Target, an ABC-type transport auxiliary lipoprotein component domain-containing protein from a Xanthomonadales bacterium: MLRQAPLLLALCLSGGSALACQPVGPLRYVLSHIPSEIGGQDTIRRVEVGAEGCLWVHYPAWDRRAGDWSMQLSGGELAELEQRVQRVSTRHFDTAQLQQGKRQIDAQLQRAPDSRPALSWVAGASRHELQLAPASEQARTLSWTALQHDAQRYEELPELAALWSAVEALMQLSEDARLQPLDRQGGQP
Starting binder, a 66-residue minibinder: DELLAEYRERLRRFAEKMDRALDRGENLFEGDAAKGLSREELKERLREAYRRRFAAAWGVSVEELQ

Modelled complex:
Amino acid sequence: MLRQAPLLLALCLSGGSALACQPVGPLRYVLSHIPSEIGGQDTIRRVEVGAEGCLWVHYPAWDRRAGDWSMQLSGGELAELEQRVQRVSTRHFDTAQLQQGKRQIDAQLQRAPDSRPALSWVAGASRHELQLAPASEQARTLSWTALQHDAQRYEELPELAALWSAVEALMQLSEDARLQPLDRQGGQP
Amino acid sequence: DELLAEYRERLRRFAEKMDRALDRGENLFEGDAAKGLSREELKERLREAYRRRFAAAWGVSVEELQ
Repeated sequence: MLRQAPLLLALCLSGGSALACQPVGPLRYVLSHIPSEIGGQDTIRRVEVGAEGCLWVHYPAWDRRAGDWSMQLSGGELAELEQRVQRVSTRHFDTAQLQQGKRQIDAQLQRAPDSRPALSWVAGASRHELQLAPASEQARTLSWTALQHDAQRYEELPELAALWSAVEALMQLSEDARLQPLDRQGGQP
Repeated sequence: DELLAEYRERLRRFAEKMDRALDRGENLFEGDAAKGLSREELKERLREAYRRRFAAAWGVSVEELQ
């Protein structure tokens, strides 16, 4: 399987390009990856992107990397994220309507399967929650359980693929080798 | 050996954080997972969920964790 996301690798930043940063100012995006059953602060992966491109990841307590890490995104990386987010934000993402559409497609596949199986589900599915400009008057929250699976299965609902595209980009960035652990200034509740 | 020590210490810290979160009345569960459970049942459910998640993240079986 040749799965190479094109990385914008060409820019060598002079002077300490893999620097940790602190997110300041209003957040652009907040992604939460919530496992099934539990959803407390130490149980989710959270990815935040600040106004100037500081990406901050909180890994859950069971992760080898548990804790907080950050890196500075380039302008190109920010622009690519914005393009993916715009594909979602320009769509009407109505969870109830999309869930109804999912049920209707499932019923059709049970009557007349195509290349997709009549039944498909994910045991213990996680949820992705993407917040757009969460402190602003234009704040939006988009949420879906089993997003990767459903985006692939329900092509008739392009909102899911659009959301997955933005979520996948943030999840991939949360695995980036440039991330550096943060030395926190003492914990706050 | 060393994995078990790491698991036990991380679980202890997690359990303490969750116990404080329950004292604050925070919702620690998705959907209806917590319905009808006592505080002790909630704490056991959290420890069991942690064990499964740790096992998956570290590439070991749940049975290897005590």

The binder met the target along two loop stretches, Pro35 to Ile44 and Ala61 to Ala66, with Ile34 at the end of a strand beside them. The site mixed greasy surface (Ile34, Ile38, Trp62) with charge (Glu37, Asp42, Asp63, Arg64). The binder's first helix placed Arg10, Phe14 and Lys17 there, its loop Leu28, Phe29 and Glu30, and its second helix Arg45, Ala49, Tyr50, Arg52, Arg53, Phe54 and Trp58. All structures and all changes in binding described here were computed, not measured.

Against the target, the L28V, R45N variant was predicted to perform far worse than the parent, which was kept. Leu28, in the loop, had shared a backbone-to-backbone hydrogen bond with Gly39, while Arg45, on the second helix, had formed a salt bridge with Glu37. The variant could not be placed reliably, so its new contacts are unknown. Losing the positive charge opposite Glu37 may have contributed.

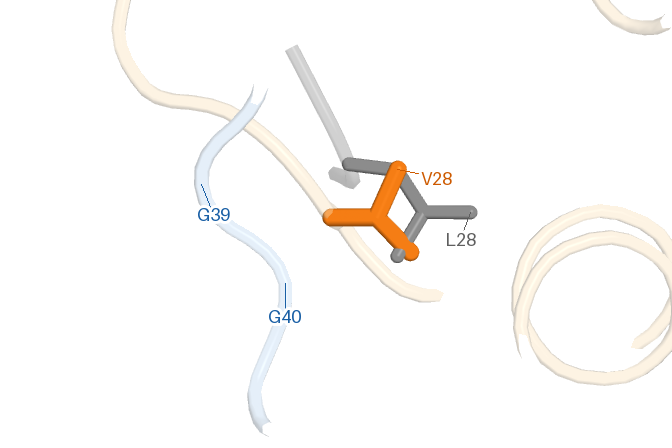
L28V laid onto the earlier design's pose, with the old side chain gray, the new one orange, and target residues Gly39 and Gly40 blue. Throughout, dashed lines are the polar contacts of just the one model drawn; the text counts only contacts that most of the models share.

Owing to R53L and A57K, the complex was predicted to weaken greatly, and the parent stood. Arg53, on the second helix, had packed against Pro35 and Trp62 and hydrogen-bonded to Ser36; Ala57, a turn further on, had only grazed Trp62 and Arg64. No dependable pose emerged. Leucine is greasy enough for Trp62 but lacks arginine's charge and hydrogen-bonding ability, a plausible part of the loss.

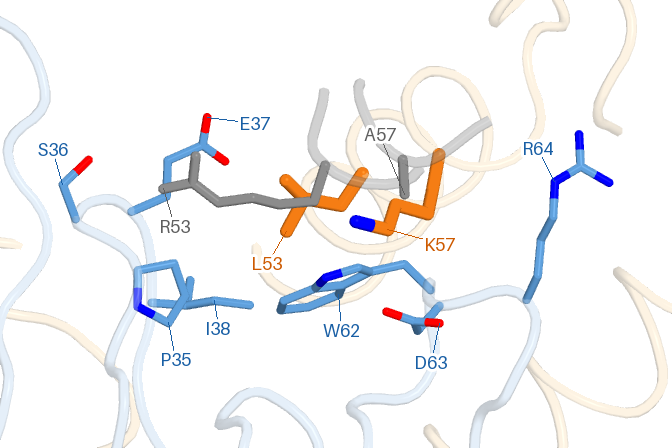
R53L and A57K, shown with target residues including Ser36, Trp62 and Arg64.

With R10F and W58D applied, binding to the target was presumably much reduced, so neither replacement was carried forward. The side chain of Arg10, on the first helix, had hydrogen-bonded to the backbone of Ala61 and Asp63. Trp58, near the end of the second helix, had packed against Arg64 and bonded to the backbone of Trp62. The variant's own contacts could not be read. Aspartate gives up tryptophan's broad aromatic surface, which probably mattered.

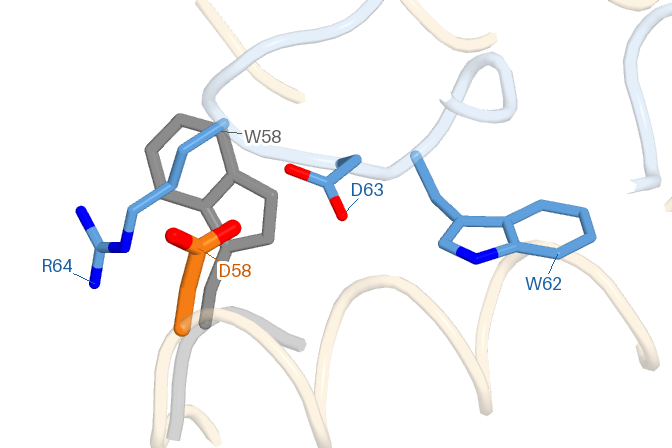
W58D laid onto the earlier design's pose, with target residues Trp62, Asp63 and Arg64.

The likely effect of A49G and A57L was that binding got much weaker, and the parent remained in place. Ala49 had set its small methyl group against Ile38 from the second helix, and Ala57 had sat close to Trp62 and Arg64. Again the model gave no trustworthy arrangement. Glycine removes that methyl and tends to loosen a helix, which may have hurt; the share due to Leu57 cannot be separated.

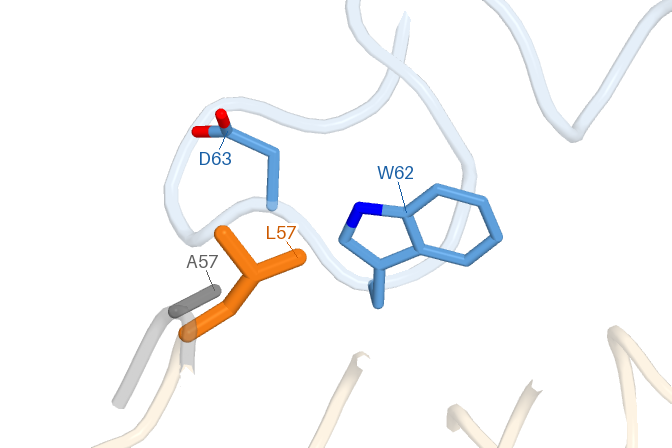
A57L laid onto the earlier design's pose, with target residues Trp62 and Asp63.

Predicted affinity of the binder for the target following F29K and E30D, with the parent as reference, decreased sharply; the parent was retained. Both positions lie in the loop. Phe29 had covered Glu37 and Ile38, while Glu30 had touched Ile34 and Glu37, paired with Arg127 and made a backbone hydrogen bond to Glu37. The variant's pose was too uncertain to interpret. Lysine lacks the aromatic face that phenylalanine offered Ile38, a likely cost.

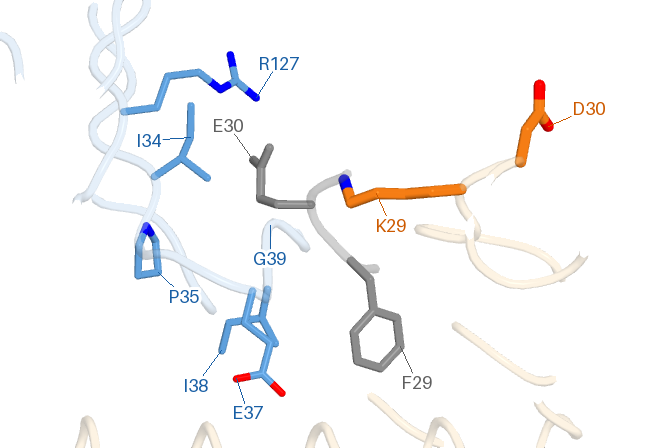
F29K and E30D laid onto the earlier design's pose, with target residues including Glu37, Ile38 and Arg127.

Once the R10Q, R53L variant was considered, binding was expected to fall far below that of the parent, which carried on unchanged. Glutamine at position 10 could still hydrogen-bond near Ala61 and Asp63, but it is shorter than arginine and uncharged. Leu53 could no longer hydrogen-bond to Ser36 through its side chain. With no reliable pose, the likeliest reading is that lost positive charge and polar reach hurt, without saying at which position.

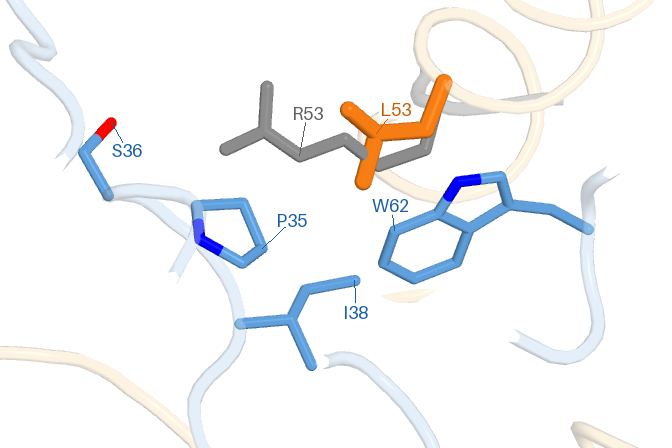
R53L, with target residues Pro35, Ser36, Ile38 and Trp62.

Against the target, the E30S, R45W variant was predicted to perform far worse than the parent, and it was set aside. Ser30 replaced a loop side chain that had reached Ile34, Glu37 and Arg127; Trp45 replaced the second-helix arginine paired with Glu37. The resulting interface could not be modelled with confidence. Serine is probably too small to cover what Glu30 had covered, though the change at 45 may have contributed as much.

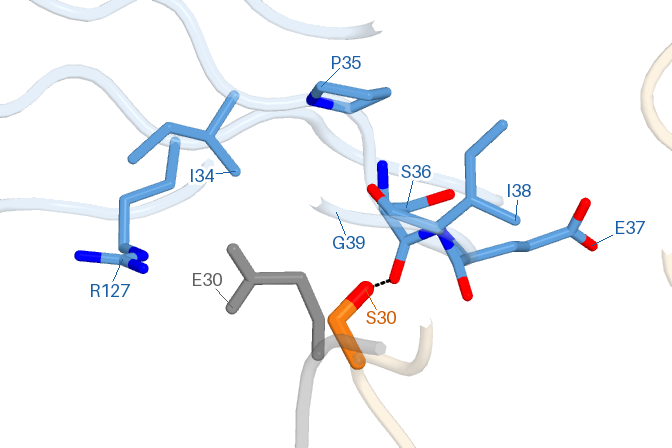
E30S, with target residues including Ile34, Glu37 and Arg127.

Owing to F29W and W58H, the complex was predicted to weaken, though less drastically, and the parent was kept. Trp29 held the same contacts with Glu37 and Ile38 as Phe29 had. His58 still lay against Arg64 but lost the hydrogen bonds to Trp62 and Arg64. Elsewhere, Ala33 and Arg45 lost contacts with Glu37. Histidine's smaller ring may be a poorer match for this spot than tryptophan's.

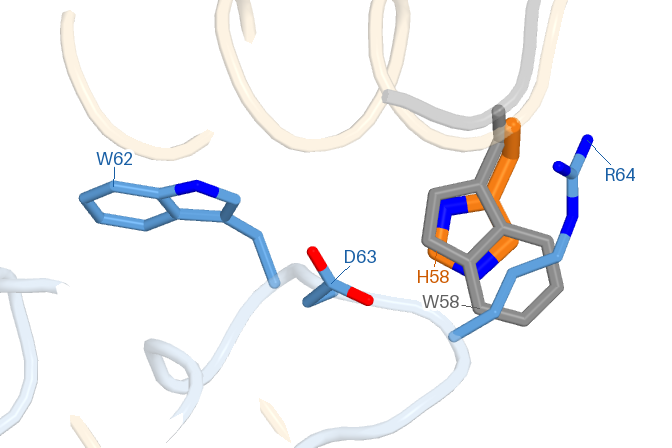
W58H, with target residues Trp62, Asp63 and Arg64.

With L28Y and A49Q applied, binding to the target was presumably maintained at about the parent's level, and the parent was not replaced. Tyr28 kept the backbone bond to Gly39 and added contacts with Gly40 and Thr43. Gln49 stayed against Ile38 and gained a hydrogen bond to Glu37. The listed contacts do not explain why these additions brought no predicted gain.

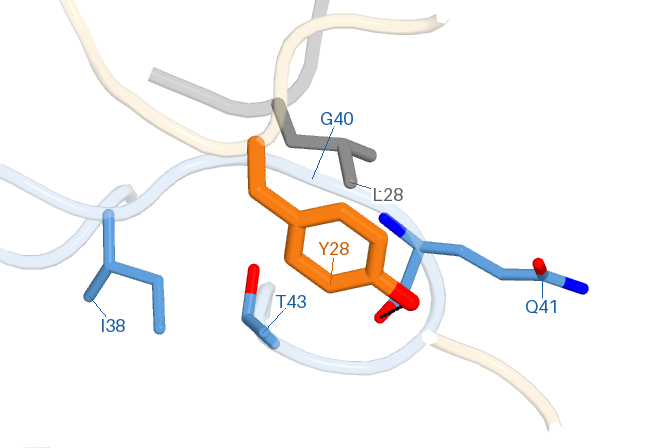
L28Y, with target residues Ile38, Gly40, Gln41 and Thr43.

The likely effect of E30Y and Y50F was that binding got stronger, and this variant became the new parent. In the loop, Glu30's salt bridge with Arg127 disappeared, and Tyr30 made only slight contact with Glu37 in this model. On the second helix, Phe50 kept tyrosine's packing against Ala61 and Trp62 but lost the hydroxyl that had bonded to Ala61's backbone. Arg10 gained a bond to Arg64's backbone, and Ala57 settled against Trp62. These contacts do not clearly account for the gain, nor can it be assigned to one replacement.

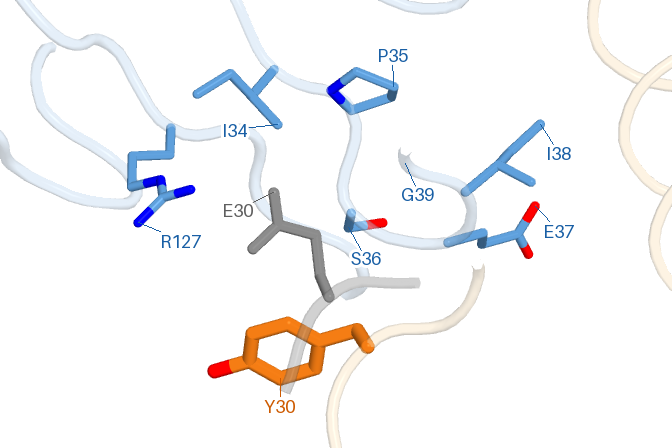
E30Y, with target residues including Ile34, Glu37, Ile38 and Arg127.

Predicted affinity of the binder for the target following R10D and F50I, with the new parent as reference, decreased sharply, so Arg10 and Phe50 stayed. Arg10 had been hydrogen-bonding to the backbone of Ala61, Asp63 and Arg64, and Phe50 had lain against Ala61 and Trp62. The variant had no dependable pose. Aspartate puts a negative charge near Asp63, a plausible source of repulsion, while isoleucine surrenders an aromatic ring.

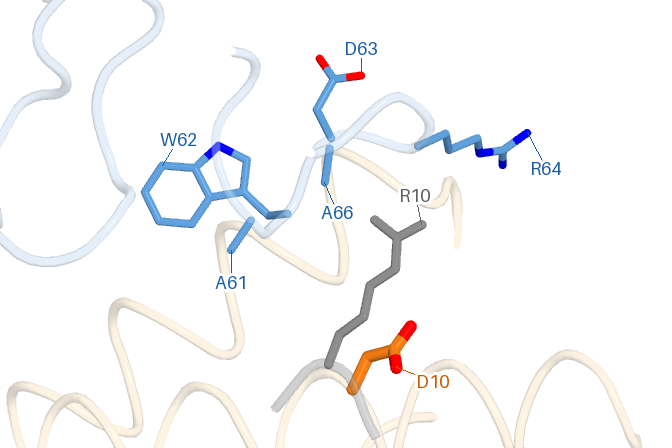
R10D, with target residues including Ala61, Asp63 and Arg64.

Once the A49L, W58H variant was considered, binding was expected to decrease relative to the parent, which was kept. Leu49 still touched Ile38, and His58 this time retained all of tryptophan's listed contacts. The losses lay elsewhere: Arg10's bond to Arg64, Arg52's salt bridge with Glu37 and Ala57's packing against Trp62. Those may explain the drop, but which replacement caused them is unclear.

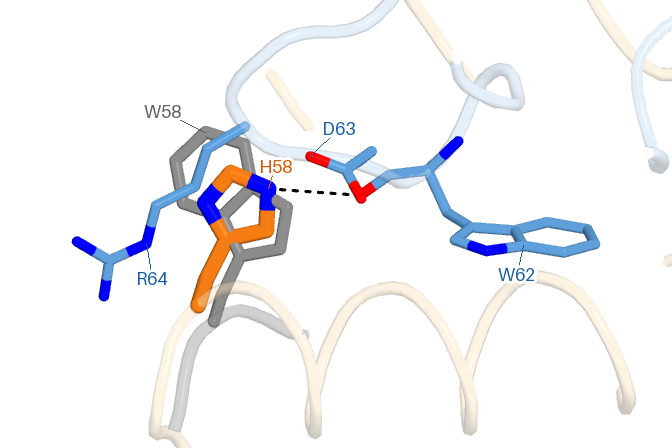
W58H in this second pairing, with target residues Trp62, Asp63 and Arg64.

Against the target, the L46A, R53K variant was predicted to perform better than the parent, and it took over that role. Both positions are on the second helix. Ala46 largely gave up leucine's contact with Ile38, but Phe14 moved into contact with that residue. Lys53 left Pro35, stayed against Trp62 and hydrogen-bonded to Ser36. Lysine preserves arginine's length and positive charge, which probably made that exchange tolerable; the gain itself belongs to the pair.

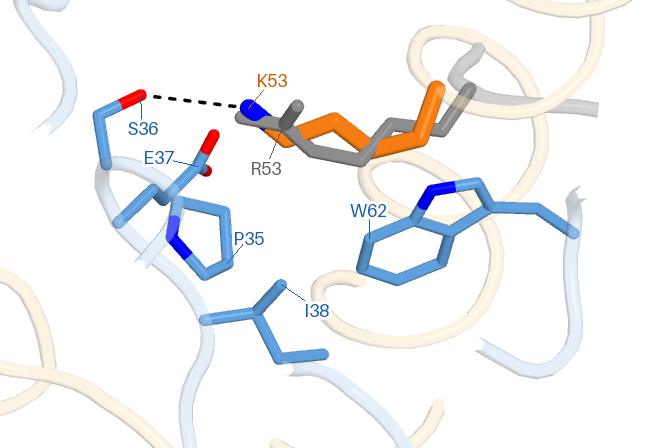
R53K, with target residues including Ser36, Glu37 and Trp62.

Owing to F14L and Y30R, the complex was predicted to weaken greatly, and the parent was retained. Phe14, on the first helix, had contacted Ile38, Thr43 and Trp62; Leu14 touched only Ala61. Arg30 kept the loop's backbone bond to Glu37 and added side-chain hydrogen bonds to Thr43 and to the backbone of Pro35 and Ile38. Lys17 lost its salt bridge with Asp42. Losing the aromatic ring at 14 probably outweighed Arg30's new bonds.

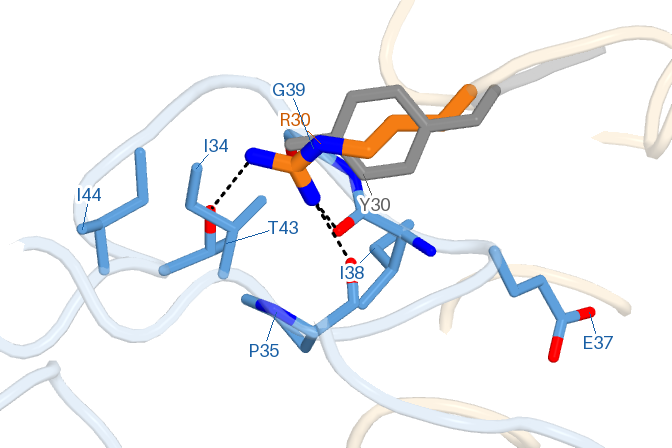
Y30R, with target residues including Glu37, Ile38 and Thr43.

With D1S and R10Y applied, binding to the target was presumably enhanced, and the variant became the parent. Residue 1, at the chain's start, had no steady target contact before or after. Tyr10 gave up arginine's bonds to the backbone of Ala61 and Asp63, kept one to Arg64's backbone, and packed against Trp62 and Arg64. Its aromatic surface beside Trp62 is a reasonable explanation, although D1S was never tested alone.

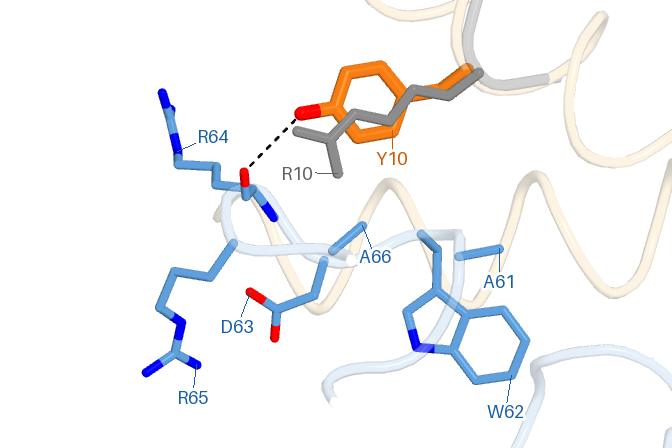
R10Y, with target residues including Trp62, Asp63 and Arg64.

The likely effect of F14N and W58D was that binding got much weaker, and the parent stayed. Phe14 had by then been seated against Ile38, Thr43 and Ala61, and Trp58 against Arg64 with a bond to Trp62's backbone. No reliable pose survived. Two large aromatics had given way to small polar groups, probably stripping away much of the buried surface.

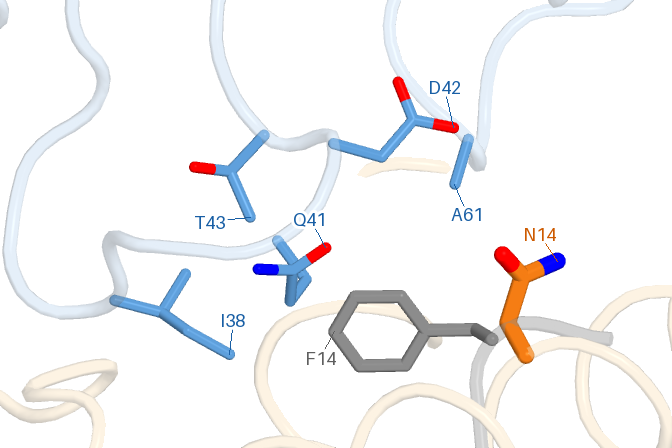
F14N laid onto the earlier design's pose, with target residues including Ile38, Thr43 and Ala61.

Predicted affinity of the binder for the target following F50Y and K53Q, with the parent as reference, decreased sharply, and neither replacement was adopted. Tyr50 restored the hydroxyl of the starting design; Gln53 removed lysine's charge and some of its length beside Trp62. The pose was unreliable, so the contacts cannot settle the cause. Losing the positive charge at 53 is one plausible contributor.

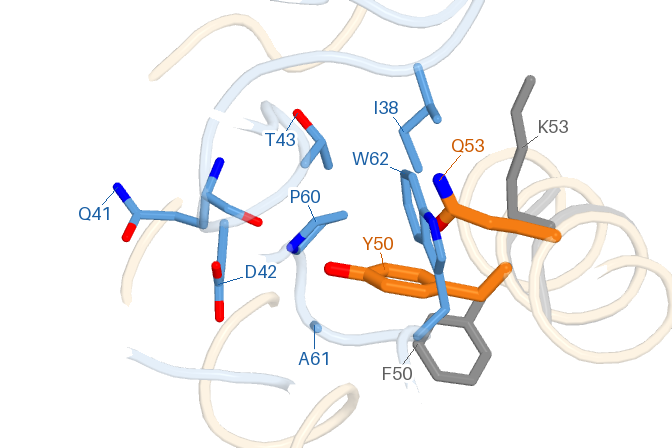
F50Y and K53Q laid onto the earlier design's pose, with target residues including Thr43, Ala61 and Trp62.

Once the F14E, W58N variant was considered, binding was expected to fall far below that of the parent, which was kept. Glu14 would put a negative charge where Phe14 had met Ile38, Thr43 and Ala61, and Asn58 would replace tryptophan's wide ring with a small amide. The model offered no dependable pose. A charged group is a poor substitute for a greasy ring against Ile38, a likely part of the loss.

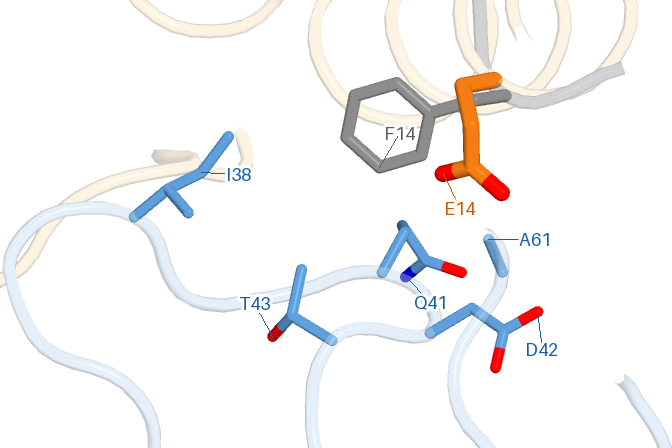
F14E laid onto the earlier design's pose, with target residues including Ile38, Asp42 and Thr43.

The best design overall was therefore the D1S, R10Y variant, which also carried E30Y, Y50F, L46A and R53K, and was predicted to bind far better than the start: SELLAEYREYLRRFAEKMDRALDRGENLFYGDAAKGLSREELKERAREAFRRKFAAAWGVSVEELQ

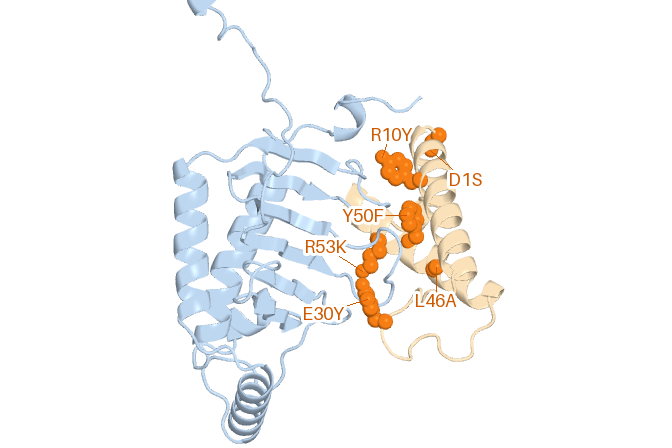
The whole final complex, with the target pale blue, the binder pale orange, and the side chains that differ from the start as orange spheres.

Taken together, the predictions favor a binder that surrounds Trp62 and Ile38 with aromatic side chains and keeps a few well-placed polar contacts around them. Phe14 appears to need its ring: leucine, asparagine and glutamate all accompanied large losses, each alongside another replacement. Trp58 is similar, with histidine accompanying plain losses and aspartate or asparagine large ones. An aromatic also suits position 10, where tyrosine did well, and position 50, where phenylalanine served in the best design; phenylalanine at 10 and tyrosine at 50 failed only in company, so they remain open.

Position 53 seems to want a long, positively charged side chain, lysine or arginine, near Trp62 and Ser36. In the loop, Phe29 covers Ile38, and Tyr30 was part of an improvement, whereas aspartate and serine at 30 came with heavy losses. The backbone bonds from Leu28 to Gly39 and from residue 30 to Glu37 are worth preserving. Lys17 opposite Asp42 and Arg52 opposite Glu37 supply matching charge; Arg45 is less clear, since its pairing with Glu37 is absent from the final interface. Position 49 is best kept small, although glutamine appeared tolerable.

The things to avoid are small polar or negatively charged groups at the aromatic positions, and a negative charge near Asp63. Added contacts alone are no guarantee: Tyr28 and Arg30 both gained them without a predicted benefit.